# Substitutions in a minibinder against an ArsR family regulator

The target was an ArsR family transcriptional regulator from Desulfovibrionaceae.

Target sequence: MHLMEQLAERLKGLSDPTRLRLLALLDCGELCICDLMEALSLPQSKVSRHMSFLKKSGWVTSHRKGKWVYYTLADPDDQLQVAILTTLREYLPNLAVGAEDHERLKQYLKIKNADSCG

Starting binder sequence: GILAIKAREKISKKGNRYLGILVFFRNDKTGENEAKFFVYKFENGEWVLKEEVEPQPELFMVSPYKPDEEKFLQLHKDLIDMIVEDLDN

Computed backbone of the complex, before any changes:
């Protein structure tokens, strides 16, 4: 059950356009659930589900900071994961949808209410 | 300890039985509020866990001990509808 299934699960984590967009956003630093929801224009149900997939597949980690949970890219475990992440970091910023996501995040962070995620 | 729980069965378009359980609880070791959503599918006479999601309870809480009931139930509905559609295809 071990390494081959783990690799497959890791690759399944990347096999979704929304999850790739989430990874691109997290490349800039840690973000909370509300930041991700706004950047993608998606409800908590969808974002939470995708983040759970990314955590289970080893691409994202989370930590609590005050009352809110923040997400970051996980540190890669091996050379293959490093290579995949490096490739994604080079490729993803060239996609138009990624630029739109970042612009929405930027606008949100400028007007962010103190009562929202942190 | 468990602060709120909602269990709901959903029958898919193909007739498969799914059970969604949303739990809002306080983690006894950290003292922090957490939530988990579990989806089971009924297969060969048993409920088999298919998916687990970790929503952030702060988005549906009205206090550290109580959810907004409407938001809690809506989150359950959104999650089970989405997950059952994906698992059933």
């Amino acid at each position: 059950m071990h390494l081959m299934e783990q690799l497959a699960e890791r690759l399944k984590g990347l096999s979704d356009p929304t999850r790739l967009r989430l990874l691109a956003l997290l490349d800039c630093g840690e973000l909370c659930i509300c930041d991700l929801m706004e950047a993608l224009s998606l409800p908590q149900s969808k974002v939470s589900r995708h983040m759970s997939f990314l955590k289970k597949s080893g691409w994202v980690t989370s930590h609590r900071k005050g009352k809110w949970v923040y997400y970051t890219l996980a540190d890669p475990d091996d050379q293959l994961q490093v290579a995949i992440l490096t490739t994604l970091r080079e490729y993803l910023p060239n996609l138009a949808v990624g630029a739109e996501d970042h612009e929405r995040l930027k606008q949100y962070l400028k007007i962010k209410n103190a009562d929202s995620c942190g | 300890g468990i602060l709120a729980i909602k269990a709901r069965e959903k029958i898919s378009k193909k007739g498969n039985r799914y059970l969604g359980i949303l739990v809002f609880f306080r983690n006894d070791k950290t003292g922090e509020n957490e939530a988990k959503f579990f989806v089971y599918k009924f297969e060969n006479g048993e409920w088999v866990l298919k998916e687990e999601v970790e929503p952030q309870p702060e988005l549906f809480m009205v206090s550290p001990y109580k959810p907004d009931e409407e938001k809690f139930l809506q989150l359950h509905k959104d999650l089970i509808d989405m997950i059952v559609e994906d698992l059933d295809n």

No binding measurements were used here; every structure and effect is a prediction.

## The strand and helix facing target Ser45 to Arg49

The first mutant carried V53L in the binder's fourth strand, where Val53 rested against target Ser48 and Arg49. It scored far below its parent, the starting design, and was discarded. The mutant could not be placed reliably on the target, so its contacts were unknown. The site may have had no room for the longer leucine.

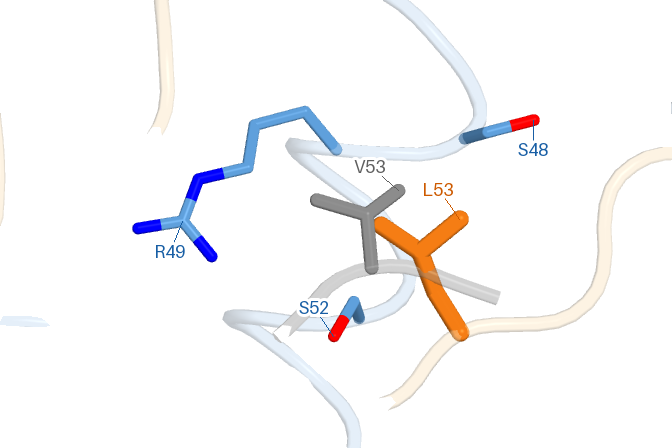
V53L is shown with the old side chain in gray, the new one in orange, and target Ser48, Arg49 and Ser52 in blue. These views use one predicted model apiece and draw its polar contacts as dashes; the text counts only contacts that most of the models share.

In the binder's helix, L79R replaced a leucine that lay against target Ser45. The predicted effect was strongly negative, and Leu79 stayed. No dependable binding arrangement emerged, possibly because arginine brought a positive charge close to target Lys46 and Arg49.

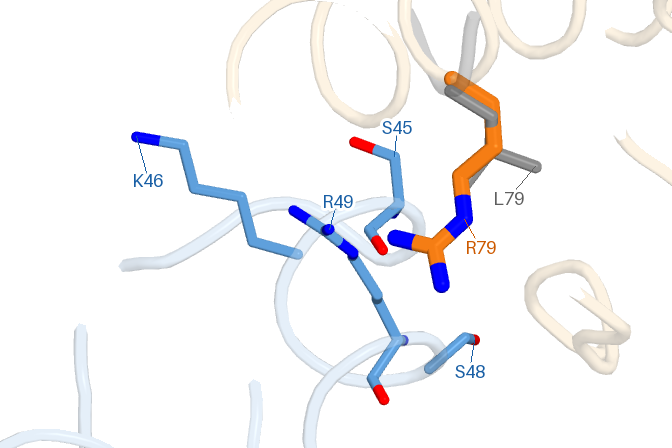
L79R is overlaid on the parent's pose beside target Ser45, Lys46, Ser48 and Arg49.

The next mutant combined V39L, at a third-strand position without lasting target contact, with M82D, at a helix methionine that touched target Ser45, Lys46 and Arg49. It scored above the parent, and both substitutions were carried forward. Leu39 likewise made no lasting contact, while Asp82 formed a salt bridge with target Lys46. An acid plausibly suited this basic patch, although neither substitution was tested alone.

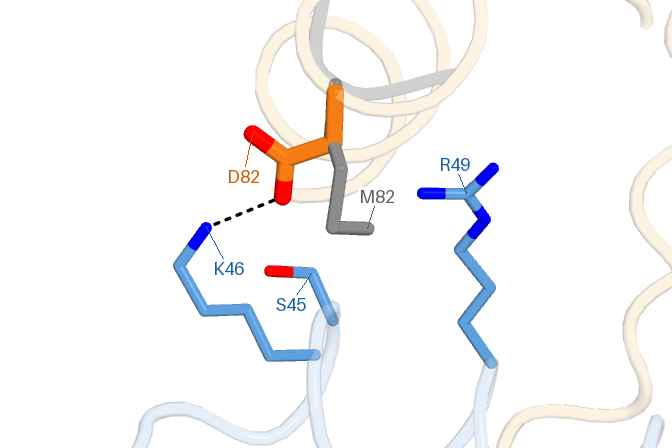
M82D is shown with target Ser45, Lys46 and Arg49.

## The loop at target Ile33 and the neighboring helix

Q56M and L59M altered the binder loop after the fourth strand. Gln56 had touched target Ile33 and Val69 and hydrogen-bonded to the Val69 backbone, while Leu59 had met target Ile33, Met37, Gln44 and Trp68. The pair scored below the parent and was dropped. Met56 preserved the packing and a backbone hydrogen bond to target Gln44, but lost the bond to Val69. Met59 exchanged target Trp68 for Cys34. Either the missing amide or the lost aromatic contact could have been responsible.

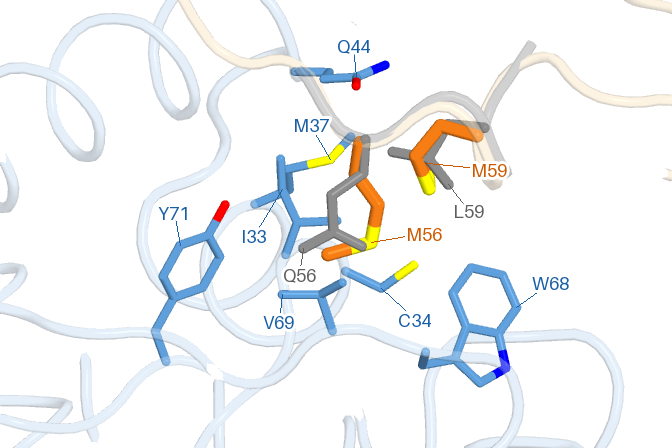
Q56M and L59M are shown among target residues including Ile33, Cys34, Gln44, Trp68 and Val69.

Binder Ile83, in the helix, leaned on target Arg49. With I83S, the design scored far below the parent, which was retained. Ser83 hydrogen-bonded to Arg49, but the binder shifted and its Glu51 no longer lay against that arginine. A small polar group apparently could not replace nonpolar support for the arginine's long side chain.

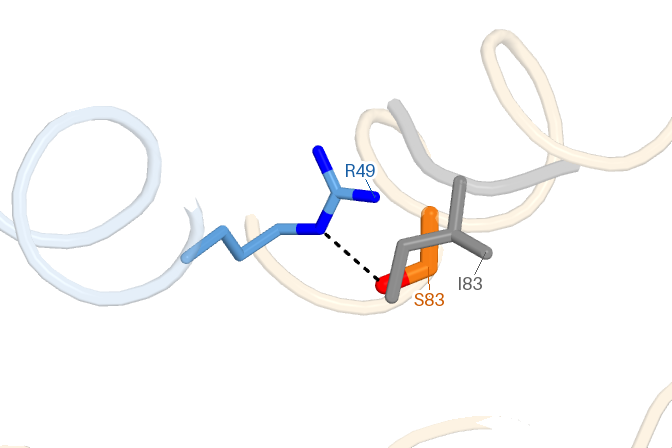
I83S is shown beside target Arg49.

L59H and L75Y changed the loop leucine that met target Ile33, Met37, Gln44 and Trp68, along with a helix leucine touching target Ser45. The predicted effect was large and negative, so both leucines remained. His59 hydrogen-bonded to target Gln44 but lost Met37 and Trp68, while Tyr75 touched target Gln44 and Ser45 and hydrogen-bonded to Ser48. Binder Gln56 also lost its bond to target Val69. The new polar contacts probably failed to repay the disturbed fit.

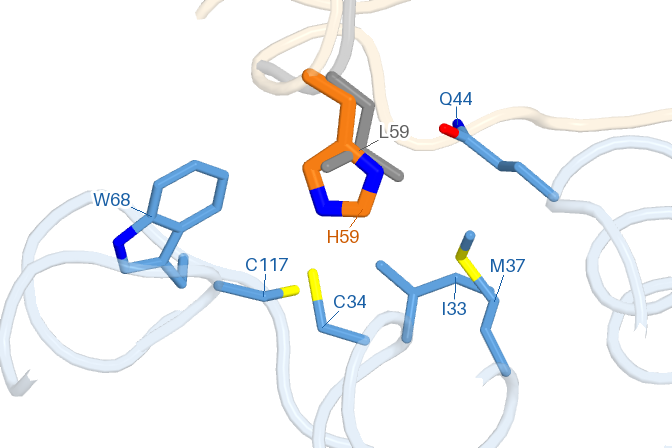
L59H is shown with target residues including Ile33, Met37, Gln44 and Trp68.

## Around target Arg64 and Gln44, and the binder's periphery

E32V removed a third-strand glutamate that formed a salt bridge with target Arg64, and the accompanying P55S replaced a loop proline that only grazed target Gln44 and Ser48. This mutant scored below the parent and was set aside. Val32 still touched Arg64 but could not pair with its charge, and Ser55 hydrogen-bonded to Gln44 and Ser48. The lost charge or a more flexible loop might have outweighed those bonds.

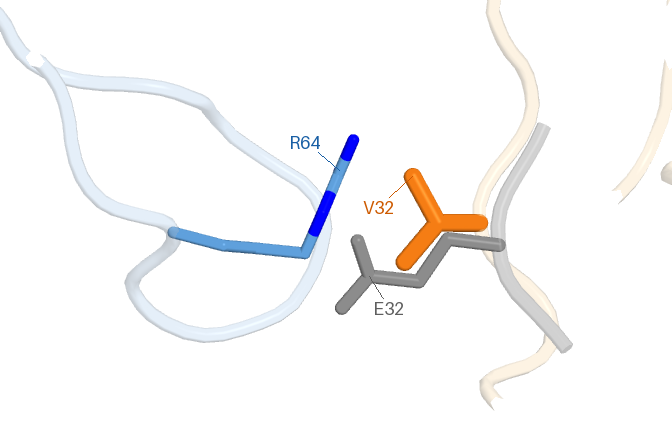
E32V is shown beside target Arg64.

P55L changed only that proline, at the fringe of target Gln44 and Ser48. Its predicted effect was positive, and the mutant became the parent. Leu55 settled against Gln44, while binder Leu79 gained packing with target Arg49 and binder Glu51 lost it. Leucine probably filled space that proline had left open.

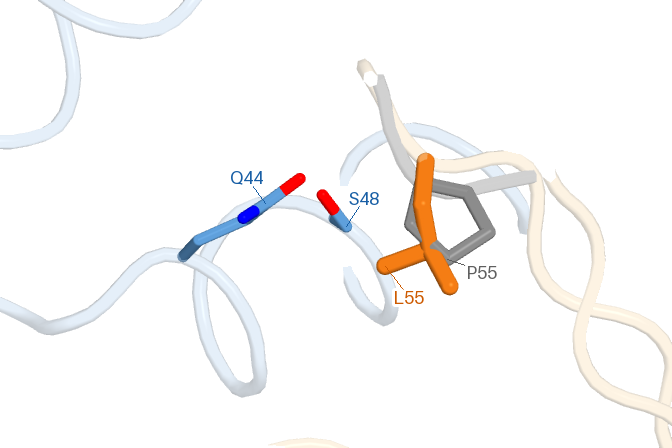
P55L is shown with target Gln44 and Ser48.

P67V and D68N affected binder loop residues with no persistent target contact. The mutant scored about level with the parent and was not adopted. Neither new residue engaged the target, which likely explained the indifference.

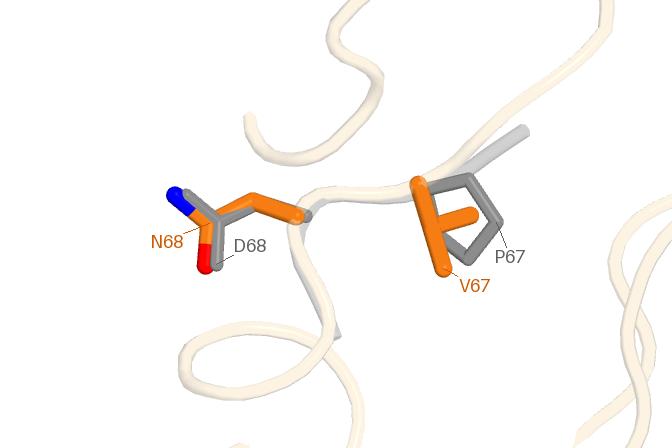
P67V and D68N are shown with no target residue near enough to draw.

L55I altered the leucine lying against target Gln44, and D78P replaced a helix aspartate that brushed target Ser45. Together they scored far below the parent and were rejected. Both new residues made only glancing contact, and binder Glu32 and Glu58 lost their salt bridges to target Arg64. Proline may have distorted the helix, or isoleucine, which branches nearer the backbone, may have fitted less well than leucine.

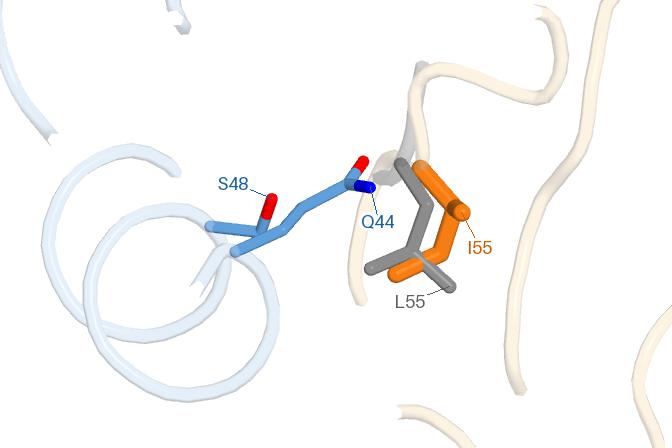
L55I is shown with target Gln44 and Ser48.

I5M, at a first-strand position outside the interface, was paired with D82M, which removed the aspartate bridging to target Lys46. The predicted effect was roughly neutral, and the parent stood. Met82 regained its contacts with target Ser45, Lys46 and Arg49, while both salt bridges to target Arg64 disappeared. Packing seemed able to stand in for charge at position 82, a reason for caution in crediting the earlier gain to Asp82.

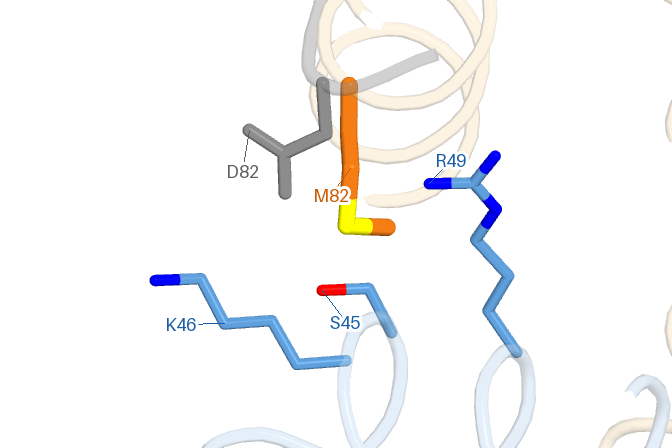
D82M is shown with target Ser45, Lys46 and Arg49.

Binder Ala4, also in the first strand, had no lasting target contact. The A4H mutant scored about the same as the parent and was not kept. His4 stayed out of the interface. Both bridges to target Arg64 again vanished, perhaps offset by new hydrogen bonds from binder Glu54 and Gln56 to target Ser48 and Lys67, respectively.

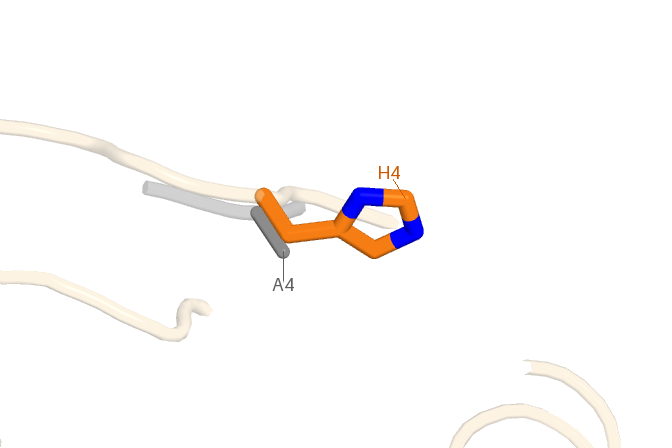
A4H is shown with no target residue within drawing range.

I5E, E32D, Y65N and D68N were introduced together. Of the binder residues replaced, only Glu32 consistently met the target, through packing and a salt bridge with Arg64; Ile5 lay in the first strand, and Tyr65 and Asp68 in a loop. The mutant scored above the parent, and all four substitutions were carried forward. The shorter Asp32 kept both interactions, and the other three gained none. The contacts therefore did not explain the improvement.

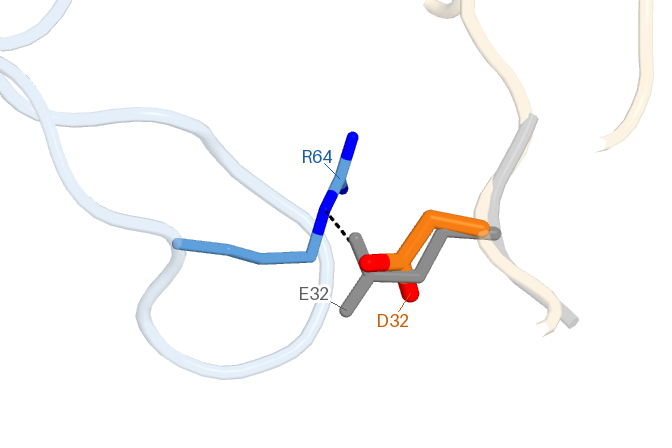
E32D is shown beside target Arg64.

## The binder's acidic side chains

E51D shortened a fourth-strand glutamate paired with target Arg49, while D82L removed the helix aspartate paired with target Lys46. The predicted effect was negative, and neither was retained. Asp51 turned to target Ser52 and Lys56, Leu82 touched Lys46 without a salt bridge, and binder Asp32 lost target Arg64. The strand's backbone hydrogen bond to target Ser52 passed from binder Glu54 to Glu52, suggesting a less favorable alignment.

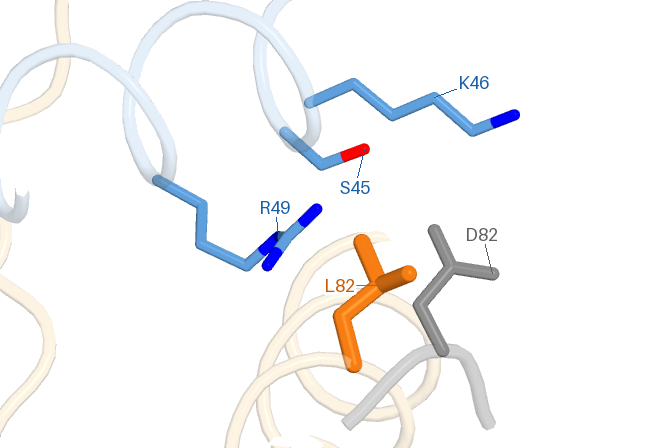
D82L is shown with target Ser45, Lys46 and Arg49.

E54T replaced the fourth-strand glutamate that made a backbone hydrogen bond to target Ser52 and a salt bridge with target Lys55. The mutant scored on a par with the parent, which stayed in place. Thr54 kept the backbone bond without the salt bridge, so that charge pair appeared dispensable.

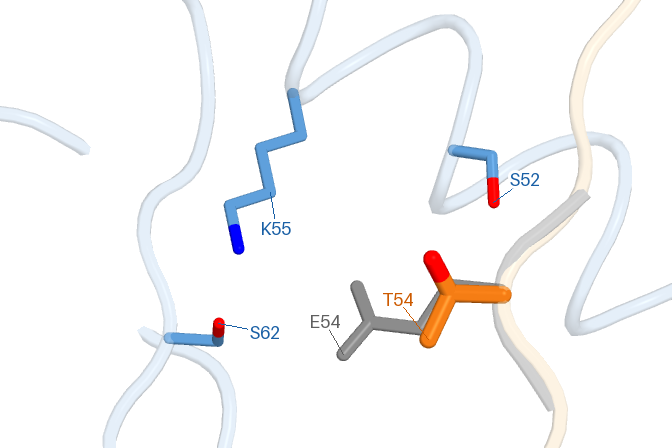
E54T is shown with target Ser52, Lys55 and Ser62.

Another mutant combined E54A, E58I, D78Y and D86E. Binder Glu54 had engaged target Ser52 and Lys55, and the loop's Glu58 had bridged to target Arg64 while touching Lys67 and Trp68. In the helix, Asp78 had grazed target Ser45 and Asp86 had paired with target Arg49. The combination scored below the parent and was dropped. Ala54 and Ile58 lost their salt bridges but kept the other contacts, while Tyr78 and Glu86 behaved like their predecessors. Removing three acids at once may have weakened the predicted attraction to this basic surface.

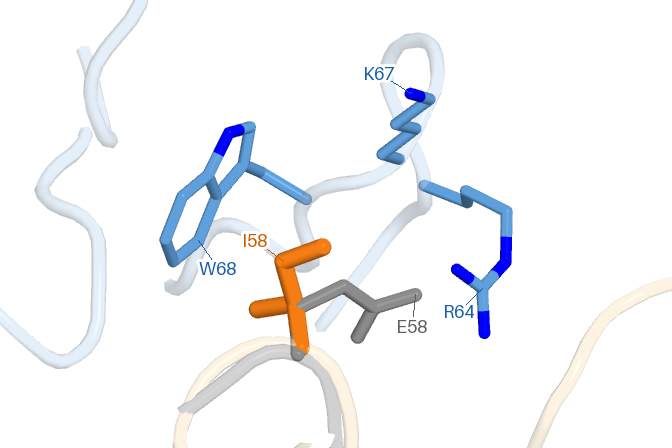
E58I is shown with target Arg64, Lys67 and Trp68.

## The interface as a whole

The best design carried I5E, E32D, V39L, P55L, Y65N, D68N and M82D. It scored far above the starting design, and its interface was predicted with confidence.

Final binder sequence: GILAEKAREKISKKGNRYLGILVFFRNDKTGDNEAKFFLYKFENGEWVLKEEVELQPELFMVSPNKPNEEKFLQLHKDLIDDIVEDLDN

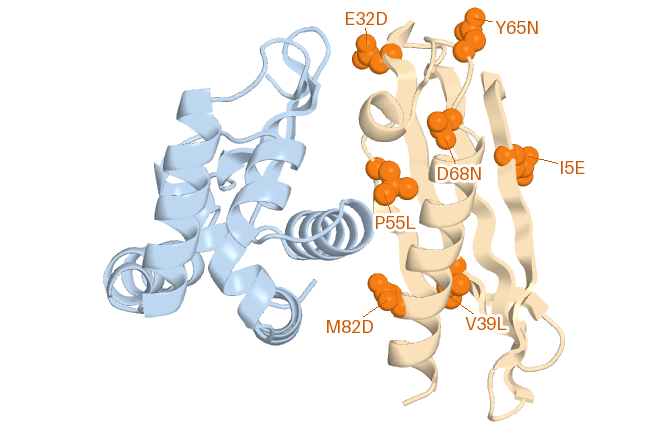
The final complex is shown with the target in pale blue, the binder in pale orange, and side chains that differ from the start as orange spheres.

The predictions favored aliphatic binder residues against the target's Gln44 to Arg49 stretch: Val53, Leu55, Leu75, Leu79 and Ile83. Single substitutions supported each choice except Leu75. In the binder loop, the favored residues were Gln56 and a nonpolar Leu59 against target Ile33 and Trp68, although that evidence came from double mutants.

Around this core, the predictions favored binder acids facing target bases: Asp32 and Glu58 at Arg64, Glu51 and Asp86 at Arg49, and Asp82 at Lys46. Some salt bridges were expendable, since threonine served at position 54 and methionine appeared acceptable at 82. The changes to avoid were extra length at binder position 53, positive charge at 79 and a small polar residue at 83, and, less certainly, proline in the helix or the loss of several acids together. Added hydrogen bonds did not rescue mutants that gave up nonpolar packing.